The target is a Kribbella protein of the aminoglycoside phosphotransferase (APT) family of kinases. Its binding site combines hydrophobic helix surfaces with charged and polar loops, and the binder is a 71-residue minibinder that meets it with two helices.

Target sequence: MTDAPTSGGDPETGPAAPGGTATGLAALLPAGAEPFAAGRDADVYSIDEDWVLRRYRNGHPVRDEADFMRHVAKYDYPVPAVREVEGPDMVVERLAGPTLGEAAIAGDLDPSELGRIHAGLHRRLQAIPAPSGTPGLVVIHGDLHPLNVIATPGGPVVIDWRNAEEGPPEFDVAMTAIIFAQVALDPSYEQLSPLLREALATYLAGSIDPAPGLPAAMRARGNNPTLTPAELALLPAQEDLIRSLS

Starting binder sequence: MTEKEKFLEEMEKELEYDLKSIEFNGKKLRKRIESTGSPKKIKNAYLFFQFMVKEVVKYLENRIYQYEKLQ

Predicted complex (target, then binder):
């Protein structure tokens, strides 16, 4: 799961933008603009104090992602405002603040509060009618975890909606649980285990039962090409931990 | 361009991001060290930096594994 600042990160310099006459949304950038932040798939350019341009480097179109973001925004879900989209480019609200993961590891956010915030963010999504209107489906984020939530002065804001779709809420709840459990059990992060175990327990206590969604969520994690063989080997123990706390 | 050449090109772009991510988080650690005398706050800032670096290492290891399977 990805890292470092996405939409709304602090200004930093990066590789040069293409030269010459800019067209499309790139025209909003100063000539020679450099990205100040980057995600694994995207560069982020500063437009002004309120807006950034986020661009997928592989050209992946952002329309579906933006449509889900705009949909949940209608119901006052905490998501960055989307101003404009074109192809792989999204002009999106600049956010200020650390991720909740950074804050929790820094000791600035209690592990129990980390868990409660994530449970609440899922419950708020579950209250939103799916765009299709299909009974039983909600908008699911698909990758909701502490590095995808920014602690802003106005409260937590959920970023990185690239995996959003309509789906059963139990799947999304289970995906977050699997991610918490991964860090809780991974020997590489032994010093973080108490933090993530407490956060996971509190998260599950405030959530709908993930059990109906676990089989599908475990399959999705098992097919994730970014997981190492060691991480894949932990999945059965992660499932056991989740079920023991549910 | 071959499938392997395309994959390596993508890895090169990803490595550029990963180096920037490490630098960004290193600057955050430096600022915390400079701004506080609290050993606990410094230790916690170091733990977060370590977490972010380990995530990069895991990602790169997996990309090498995927590249080897392209044969």
């Amino acid at each position: 799961m990805t890292d470092a600042p996405t939409s709304g990160g602090d200004p930093e310099t990066g590789p040069a933008a293409p030269g010459g006459t800019a067209t499309g949304l790139a025209a909003l950038l100063p000539a020679g603009a450099e990205p100040f932040a980057a995600g694994r798939d995207a560069d982020v350019y500063s437009i002004d104090e309120d807006w950034v341009l986020r661009r997928y480097r592989n050209g992946h179109p952002v329309r579906d992602e933006a449509d889900f973001m705009r949909h949940v925004a209608k119901y006052d879900y905490p998501v960055p405002a989307v101003r404009e989209v074109e192809g792989p480019d999204m002009v999106v609200e600049r956010l200020a603040g650390p991720t909740l993961g950074e804050a929790a590891i820094a000791g600035d956010l209690d592990p129990s509060e980390l868990g409660r915030i994530h449970a609440g963010l899922h419950r708020r999504l579950q209250a939103i009618p799916a765009p299709s209107g299909t009974p039983g489906l909600v908008v699911i984020h698909g990758d909701l975890h502490p590095l995808n939530v920014i602690a802003t002065p106005g409260g937590p804001v959920v970023i990185d909606w690239r995996n959003a779709e309509e789906g059963p809420p139990e799947f999304d709840v289970a995906m977050t649980a699997i991610i918490f459990a991964q860090v809780a059990l991974d020997p590489s992060y032994e010093q973080l285990s108490p933090l993530l175990r407490e956060a996971l327990a509190t998260y599950l206590a405030g959530s709908i039962d993930p059990a109906p969604g676990l089989p599908a969520a475990m399959r999705a994690r098992g097919n994730n090409p970014t997981l190492t063989p060691a991480e894949l080997a932990l999945l059965p123990a992660q499932e056991d931990l989740i079920r023991s706390l549910s | 361009m071959t499938e392997k050449e395309k994959f390596l090109e993508e890895m090169e772009k990803e490595l550029e991001y990963d180096l920037k991510s490490i630098e960004f988080n290193g600057k955050k650690l430096r600022k915390r060290i400079e701004s506080t005398g609290s050993p606990k706050k410094i230790k916690n800032a170091y733990l977060f930096f370590q977490f972010m670096v380990k995530e990069v290492v895991k990602y790169l290891e997996n990309r090498i594994y995927q590249y080897e399977k392209l044969q």

At the start, the binder's second helix lays L47, F48 and F51 across a patch that includes target I105, L147, Y189, Q191 and L192, then continues toward the target loop around P225. The first helix sits beside target A38 and R40 and forms salt bridges with R40, E102 and D108.

All structures and binding effects here are computed estimates, untested by experiment. Each variant is built on the current lead, initially the starting design, and compared with it.

## Variant 1: S21→E

The change is S21→E, and predicted binding is preserved. Binder S21, on the first helix, has no steady contact with the target, and glutamate only grazes target G8 and G9. The new charge finds no partner, which may explain the lack of effect. The starting design remains the lead.

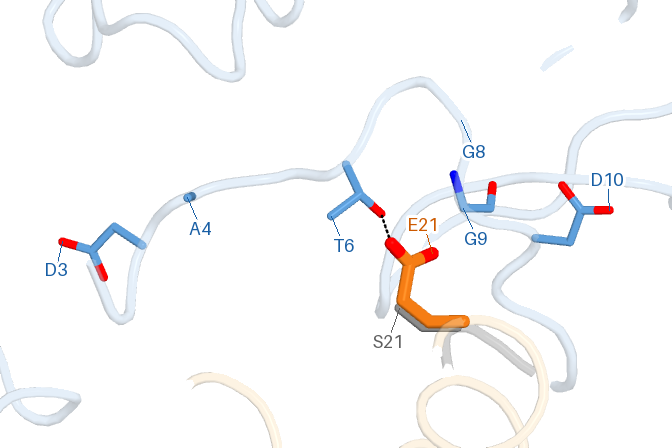
S21→E near target G8, G9 and D10, with the old side chain in gray, the new one in orange and target residues in blue. The close-ups each come from a single predicted structure, whose polar contacts are dashed; a bond that most other predictions lack is treated as absent in the text.

## Variant 2: F51→E and E55→D

In the F51→E, E55→D variant, the predicted interaction is greatly weakened. In the lead, binder F51 rests against target I105, L147, Y189 and L192, while E55 hydrogen-bonds to Y189 and lies near the like charge of target E231. The variant has no reliable modeled placement, so its contacts are unknown. Burying a carboxylate among hydrophobic side chains is usually costly, making F51→E the likelier cause, though the changes are not separated. Neither is kept.

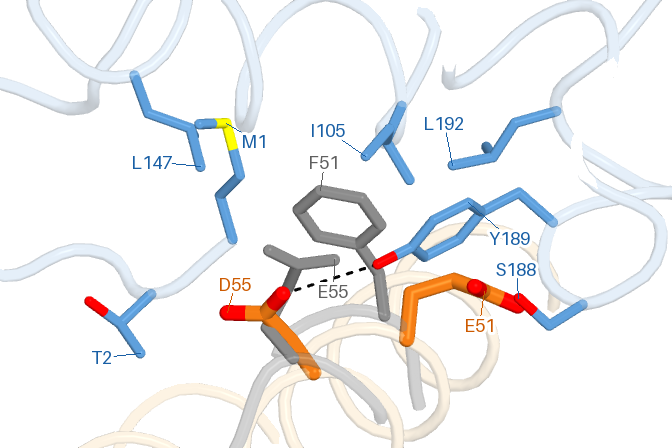
F51→E and E55→D with target I105, L147, Y189 and L192.

## Variant 3: L47→R

I'd call L47→R a heavy loser for predicted binding. Binder L47 lies against target Q191, one helical turn from F51. With arginine there, the binder no longer settles convincingly on the target. A long, charged side chain probably fits poorly at the edge of the hydrophobic patch. Leucine stays.

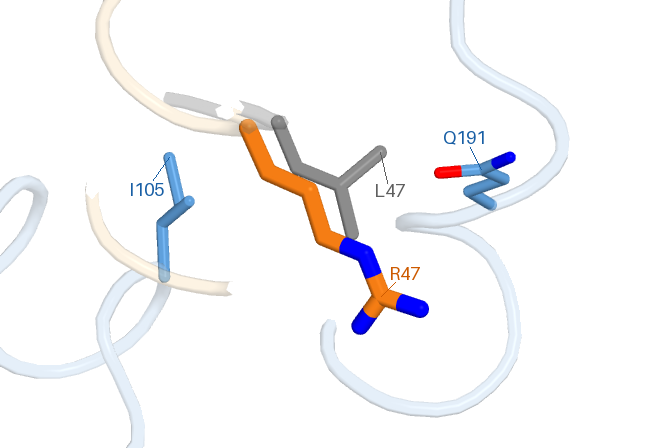
L47→R beside target I105 and Q191.

## Variant 4: R32→Q and F48→Q

With R32→Q and F48→Q, predicted binding is sharply diminished. In the lead, binder R32 forms a salt bridge with target D108, and F48 covers target E102 and I105. The variant yields no dependable arrangement. Glutamine offers neither arginine's charge nor phenylalanine's broad nonpolar face, so either loss could contribute. The pair is dropped.

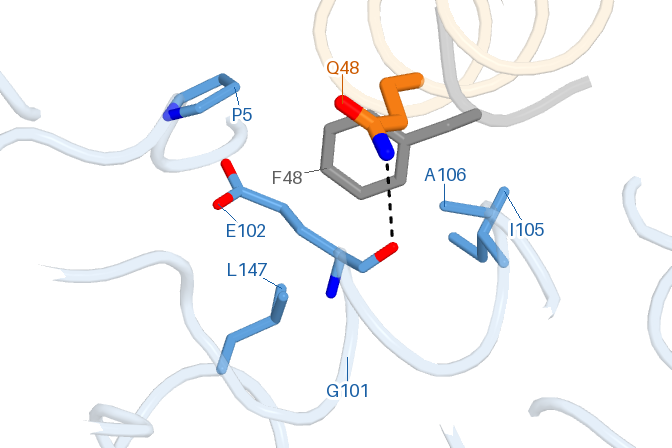
F48→Q with target E102, I105, A106 and L147.

## Variant 5: S21→I

In the S21→I variant, the modeled interaction is strengthened. Where serine had no steady contact, isoleucine brushes target A38 and R40, and the binder shifts. Binder Y17 now lies against target D43 and hydrogen-bonds to it, while binder L47 reaches target I105.

The direct contact is light, so the benefit plausibly comes from a nonpolar side chain reseating the binder in a way glutamate does not. This variant becomes the current lead.

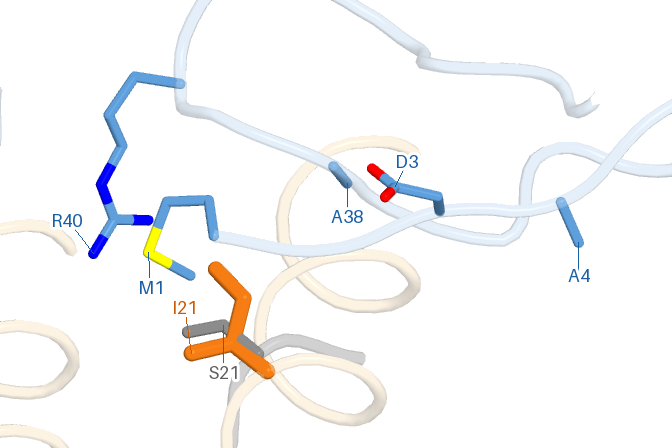
S21→I near target A38 and R40.

## Variant 6: Y59→S and Q66→R

I'd call Y59→S with Q66→R neutral for predicted binding. Binder Y59 leans on target R40, and serine replaces that packing with a hydrogen bond. Binder Q66 hydrogen-bonds to the backbone of target P225, which arginine hardly reaches.

Elsewhere, binder K58 and N62 gain packing on target E231 and T226, respectively, but L47 loses target I105 and L192, and binder R63 nears the like charge of target R40. Gains and losses may cancel, and the lead is unchanged.

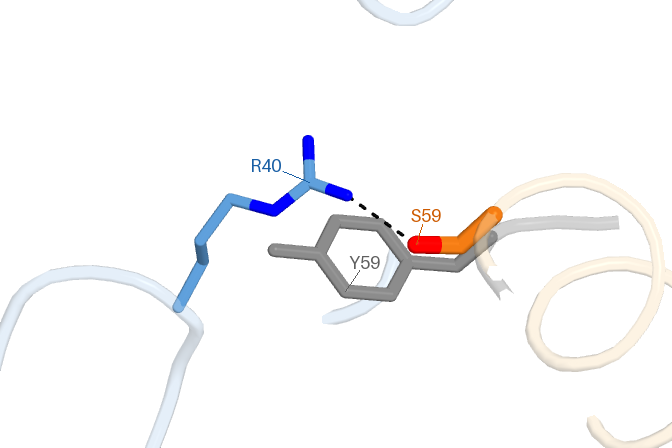
Y59→S beside target R40.

## Variant 7: K58→N

The change is K58→N, and predicted binding is diminished. Binder K58 stretches along target Y189 and forms salt bridges with target D186 and E231. The shorter, neutral asparagine hydrogen-bonds to Y189 but gives up both bridges. Binder L47 also loses target I105 and L192, although N62 gains T226. This acidic corner appears to favor a long, positive side chain, and lysine stays.

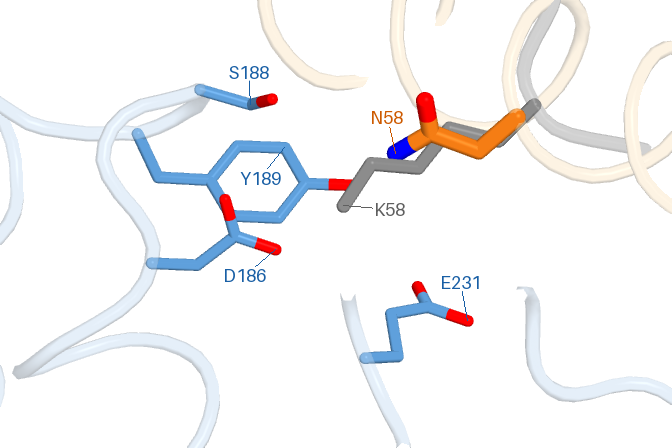
K58→N among target D186, S188, Y189 and E231.

## Variant 8: F24→M and F51→L

In the F24→M, F51→L variant, the computed interaction is weakened. Binder F24 has no steady target contact, whereas methionine touches target A37. Leucine at binder position 51 keeps target Y189 and L192 but no longer reaches I105 or L147.

The binder shifts, with its N44 gaining a hydrogen bond to the target I105 backbone and its K54 losing packing on target Y189. Leucine may be too small to span the patch, though the methionine could also play a part. Neither change is kept.

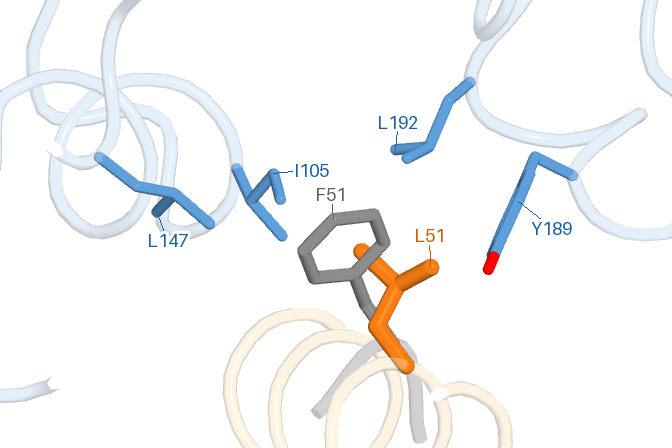
F51→L with target I105, L147, Y189 and L192.

## Variant 9: N44→F

I'd call N44→F a loser for predicted binding. Binder N44 sits against target A106 and hydrogen-bonds to its backbone. Phenylalanine spreads over target I105, A106 and G107 but cannot make that bond. The binder moves, and its L47 loses target I105. The added hydrophobic surface apparently does not repay these losses, so asparagine stays.

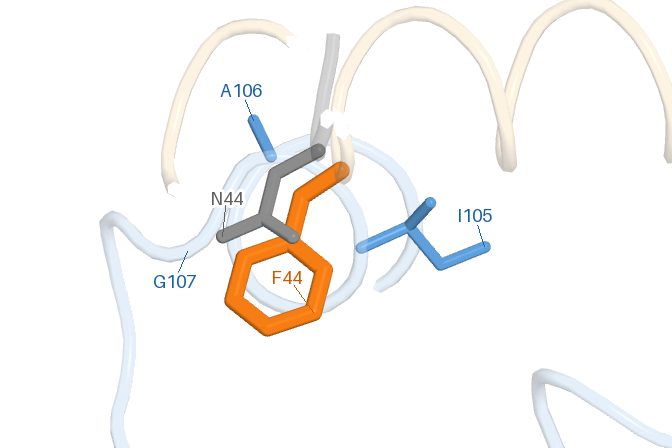
N44→F against target I105, A106 and G107.

## Variant 10: F48→I and E55→L

With F48→I and E55→L, predicted binding falls steeply. Isoleucine at binder position 48 keeps target I105 and gains A106, but leaves E102. Leucine at 55 gives up the hydrogen bond to target Y189 and only skims Y189 and L147.

The first helix suffers too: binder K28 and R32 lose their salt bridges to target E102 and D108, and Y17 loses its packing on target D43. Binder N62 gains packing and a backbone hydrogen bond at target T226, evidently too little to compensate. The decline cannot be assigned to either change alone, and both are discarded.

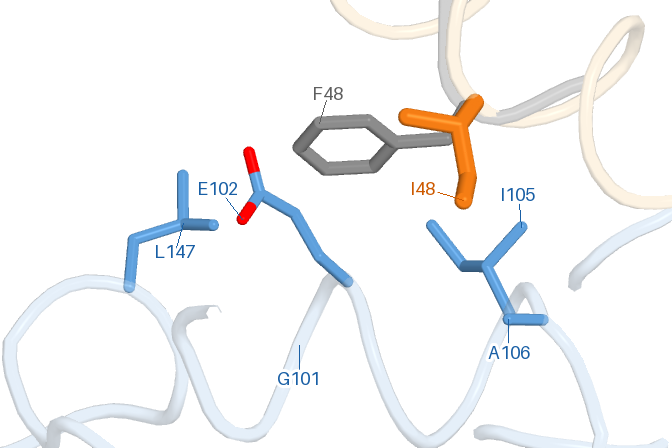
F48→I with target E102, I105, A106 and L147.

## Variant 11: F48→N

In the F48→N variant, the predicted interaction is weakened. Asparagine still touches target E102 and I105 and adds a hydrogen bond to the E102 backbone. However, the binder shifts, its Y17 leaves target D43, and its R32 loses the bridge to target D108, while N62 gains target T226.

This single change isolates position 48 and suggests that the large ring helps seat the whole binder. Phenylalanine stays.

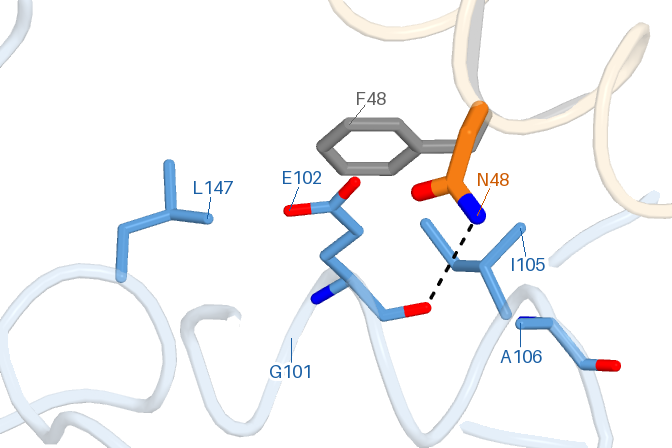
F48→N with target G101, E102, I105 and L147.

## Variant 12: F24→I and Y59→L

I'd call F24→I with Y59→L neutral for predicted binding. Neither phenylalanine nor isoleucine at binder position 24 holds a steady contact, and leucine at 59 rests on target R40 as tyrosine does. Binder E14 gains a salt bridge to R40, while Y17 loses target D43. Together with variant 6, this suggests that position 59 does not need an aromatic ring. The current lead stands.

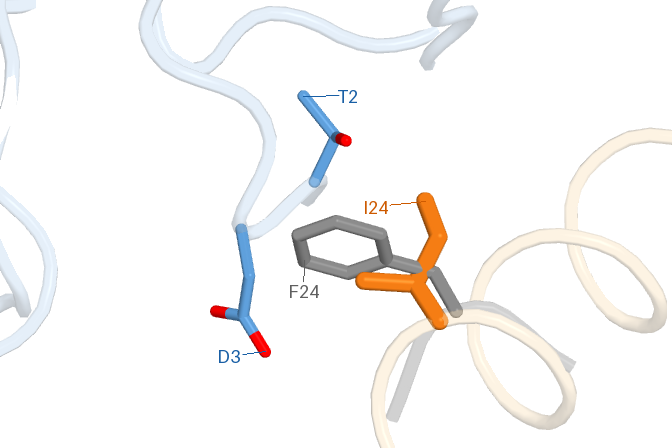
F24→I near target T2 and D3.

## Variant 13: E55→R

The change is E55→R, and predicted binding is enhanced. Binder E55 hydrogen-bonds to target Y189, whereas arginine gives up that bond and lies against target M1 and L147. Its long side chain offers packing surface, and its positive charge probably suits an acidic neighborhood, where glutamate sat near target E231 in the starting design. The aspartate and leucine tried earlier lack that charge, though both came with other changes. This variant becomes the current lead.

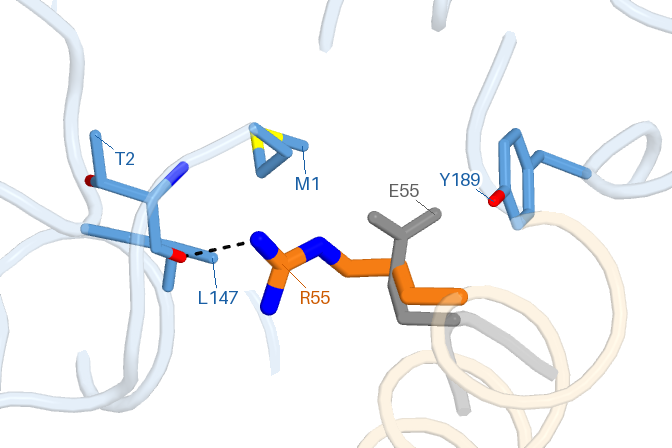
E55→R with target M1, T2, L147 and Y189.

## Variant 14: K28→R and L47→T

In the K28→R, L47→T variant, the predicted interaction is greatly weakened. In the lead, binder K28 lies against target E102 and forms a salt bridge with it, while L47 contacts target I105, Q191 and L192. The variant has no trustworthy modeled position.

Arginine retains lysine's charge, but threonine is smaller, more polar and less favorable in a helix than leucine. Given variant 3, losing L47 is the likelier cause, although this pair cannot prove it. Both changes are dropped.

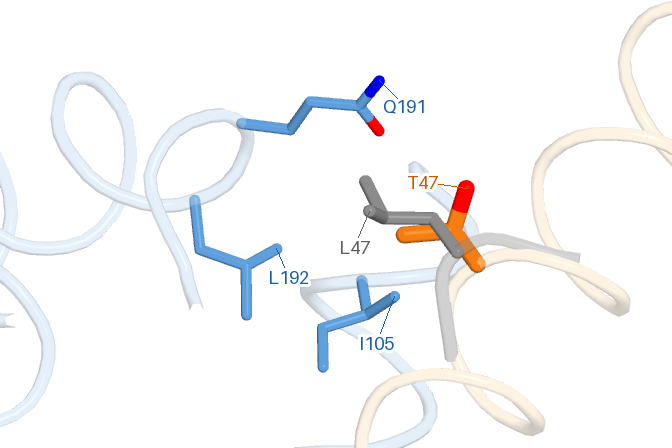
L47→T beside target I105, Q191 and L192.

## Variant 15: K54→I and N62→S

I'd call K54→I with N62→S a winner for predicted binding. Isoleucine at binder position 54 keeps lysine's packing on target S188 and Y189, without its hydrogen bond to the S188 backbone. Serine at 62 trades asparagine's backbone hydrogen bond at target P225 for one at T226, and touches T226 as well as T228.

Binder Y59 and Q66 gain packing on target T226 and P225, respectively, while K58 loses its bridge to target E231. The smaller serine may let the helix approach the loop, and isoleucine may suit the Y189 ring, but their contributions are not separated. Both enter the current lead.

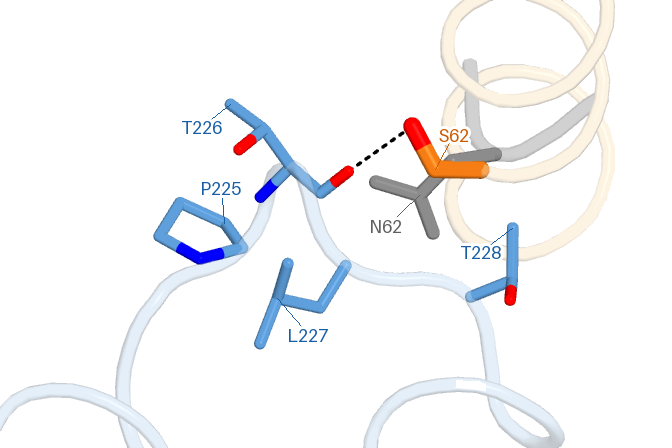
N62→S against target P225, T226, L227 and T228.

## Variant 16: F48→Y

With F48→Y, predicted binding is preserved. Binder F48 now contacts target E102, I105 and L147, and tyrosine keeps E102 and I105 but loses L147. Binder K20 gains contact with target E12 and T13. Keeping the aromatic ring probably explains why this replacement is tolerated, but the hydroxyl brings no evident advantage, so phenylalanine stays.

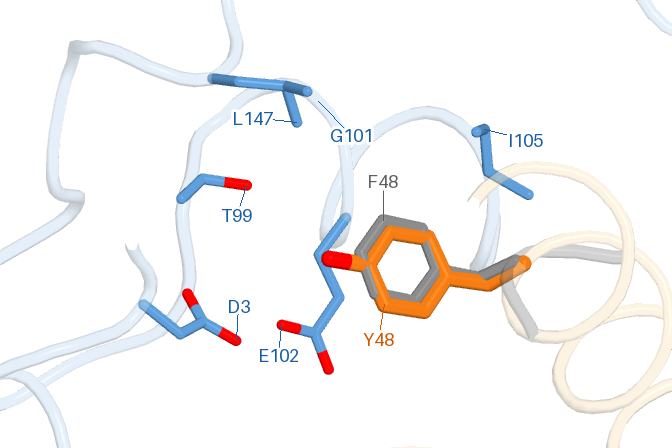
F48→Y with target G101, E102, I105 and L147.

## The resulting design

The best design is variant 15, which carries S21→I, K54→I, E55→R and N62→S. Its predicted binding is far better than the starting design's, and its interface is modeled with confidence.

Final binder sequence: MTEKEKFLEEMEKELEYDLKIIEFNGKKLRKRIESTGSPKKIKNAYLFFQFMVIRVVKYLESRIYQYEKLQ

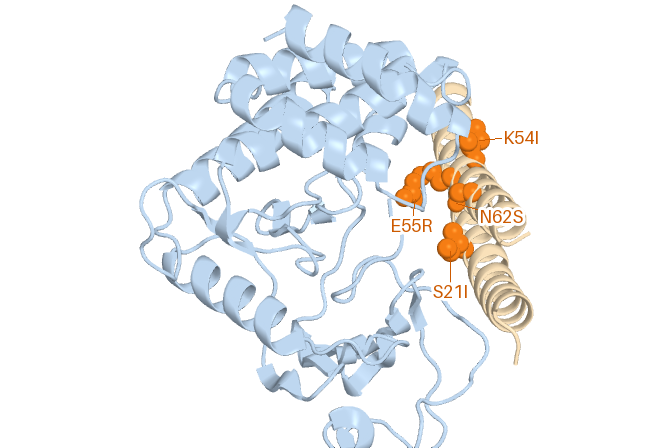
The final complex, with the target in pale blue, the binder in pale orange and side chains that differ from the start as orange spheres.

## What this target wants

The predictions favor a hydrophobic center on the binder's second helix: leucine at 47, an aromatic ring at 48, and phenylalanine at 51 spanning target I105, L147, V183, Y189 and L192. Every variant that puts a smaller or charged side chain at these positions fares worse, though many carry a second change.

Beside that center, they favor long, positive side chains at binder positions 55 and 58, which form salt bridges with target D3 and D186, respectively, in the final model. Asparagine at 44 holds the target A106 backbone, and the combination of isoleucine at 54 and serine at 62 suits the loops around target Y189 and T226.

On the first helix, binder Y17, D18 and K28 engage target D43, R40 and E102, respectively. Isoleucine is favored at 21, probably through its effect on seating, while position 59 on the second helix appears tolerant. The models argue against shrinking or charging the hydrophobic center, removing the charge at 58, or exchanging the hydrogen bond at 44 for bulk.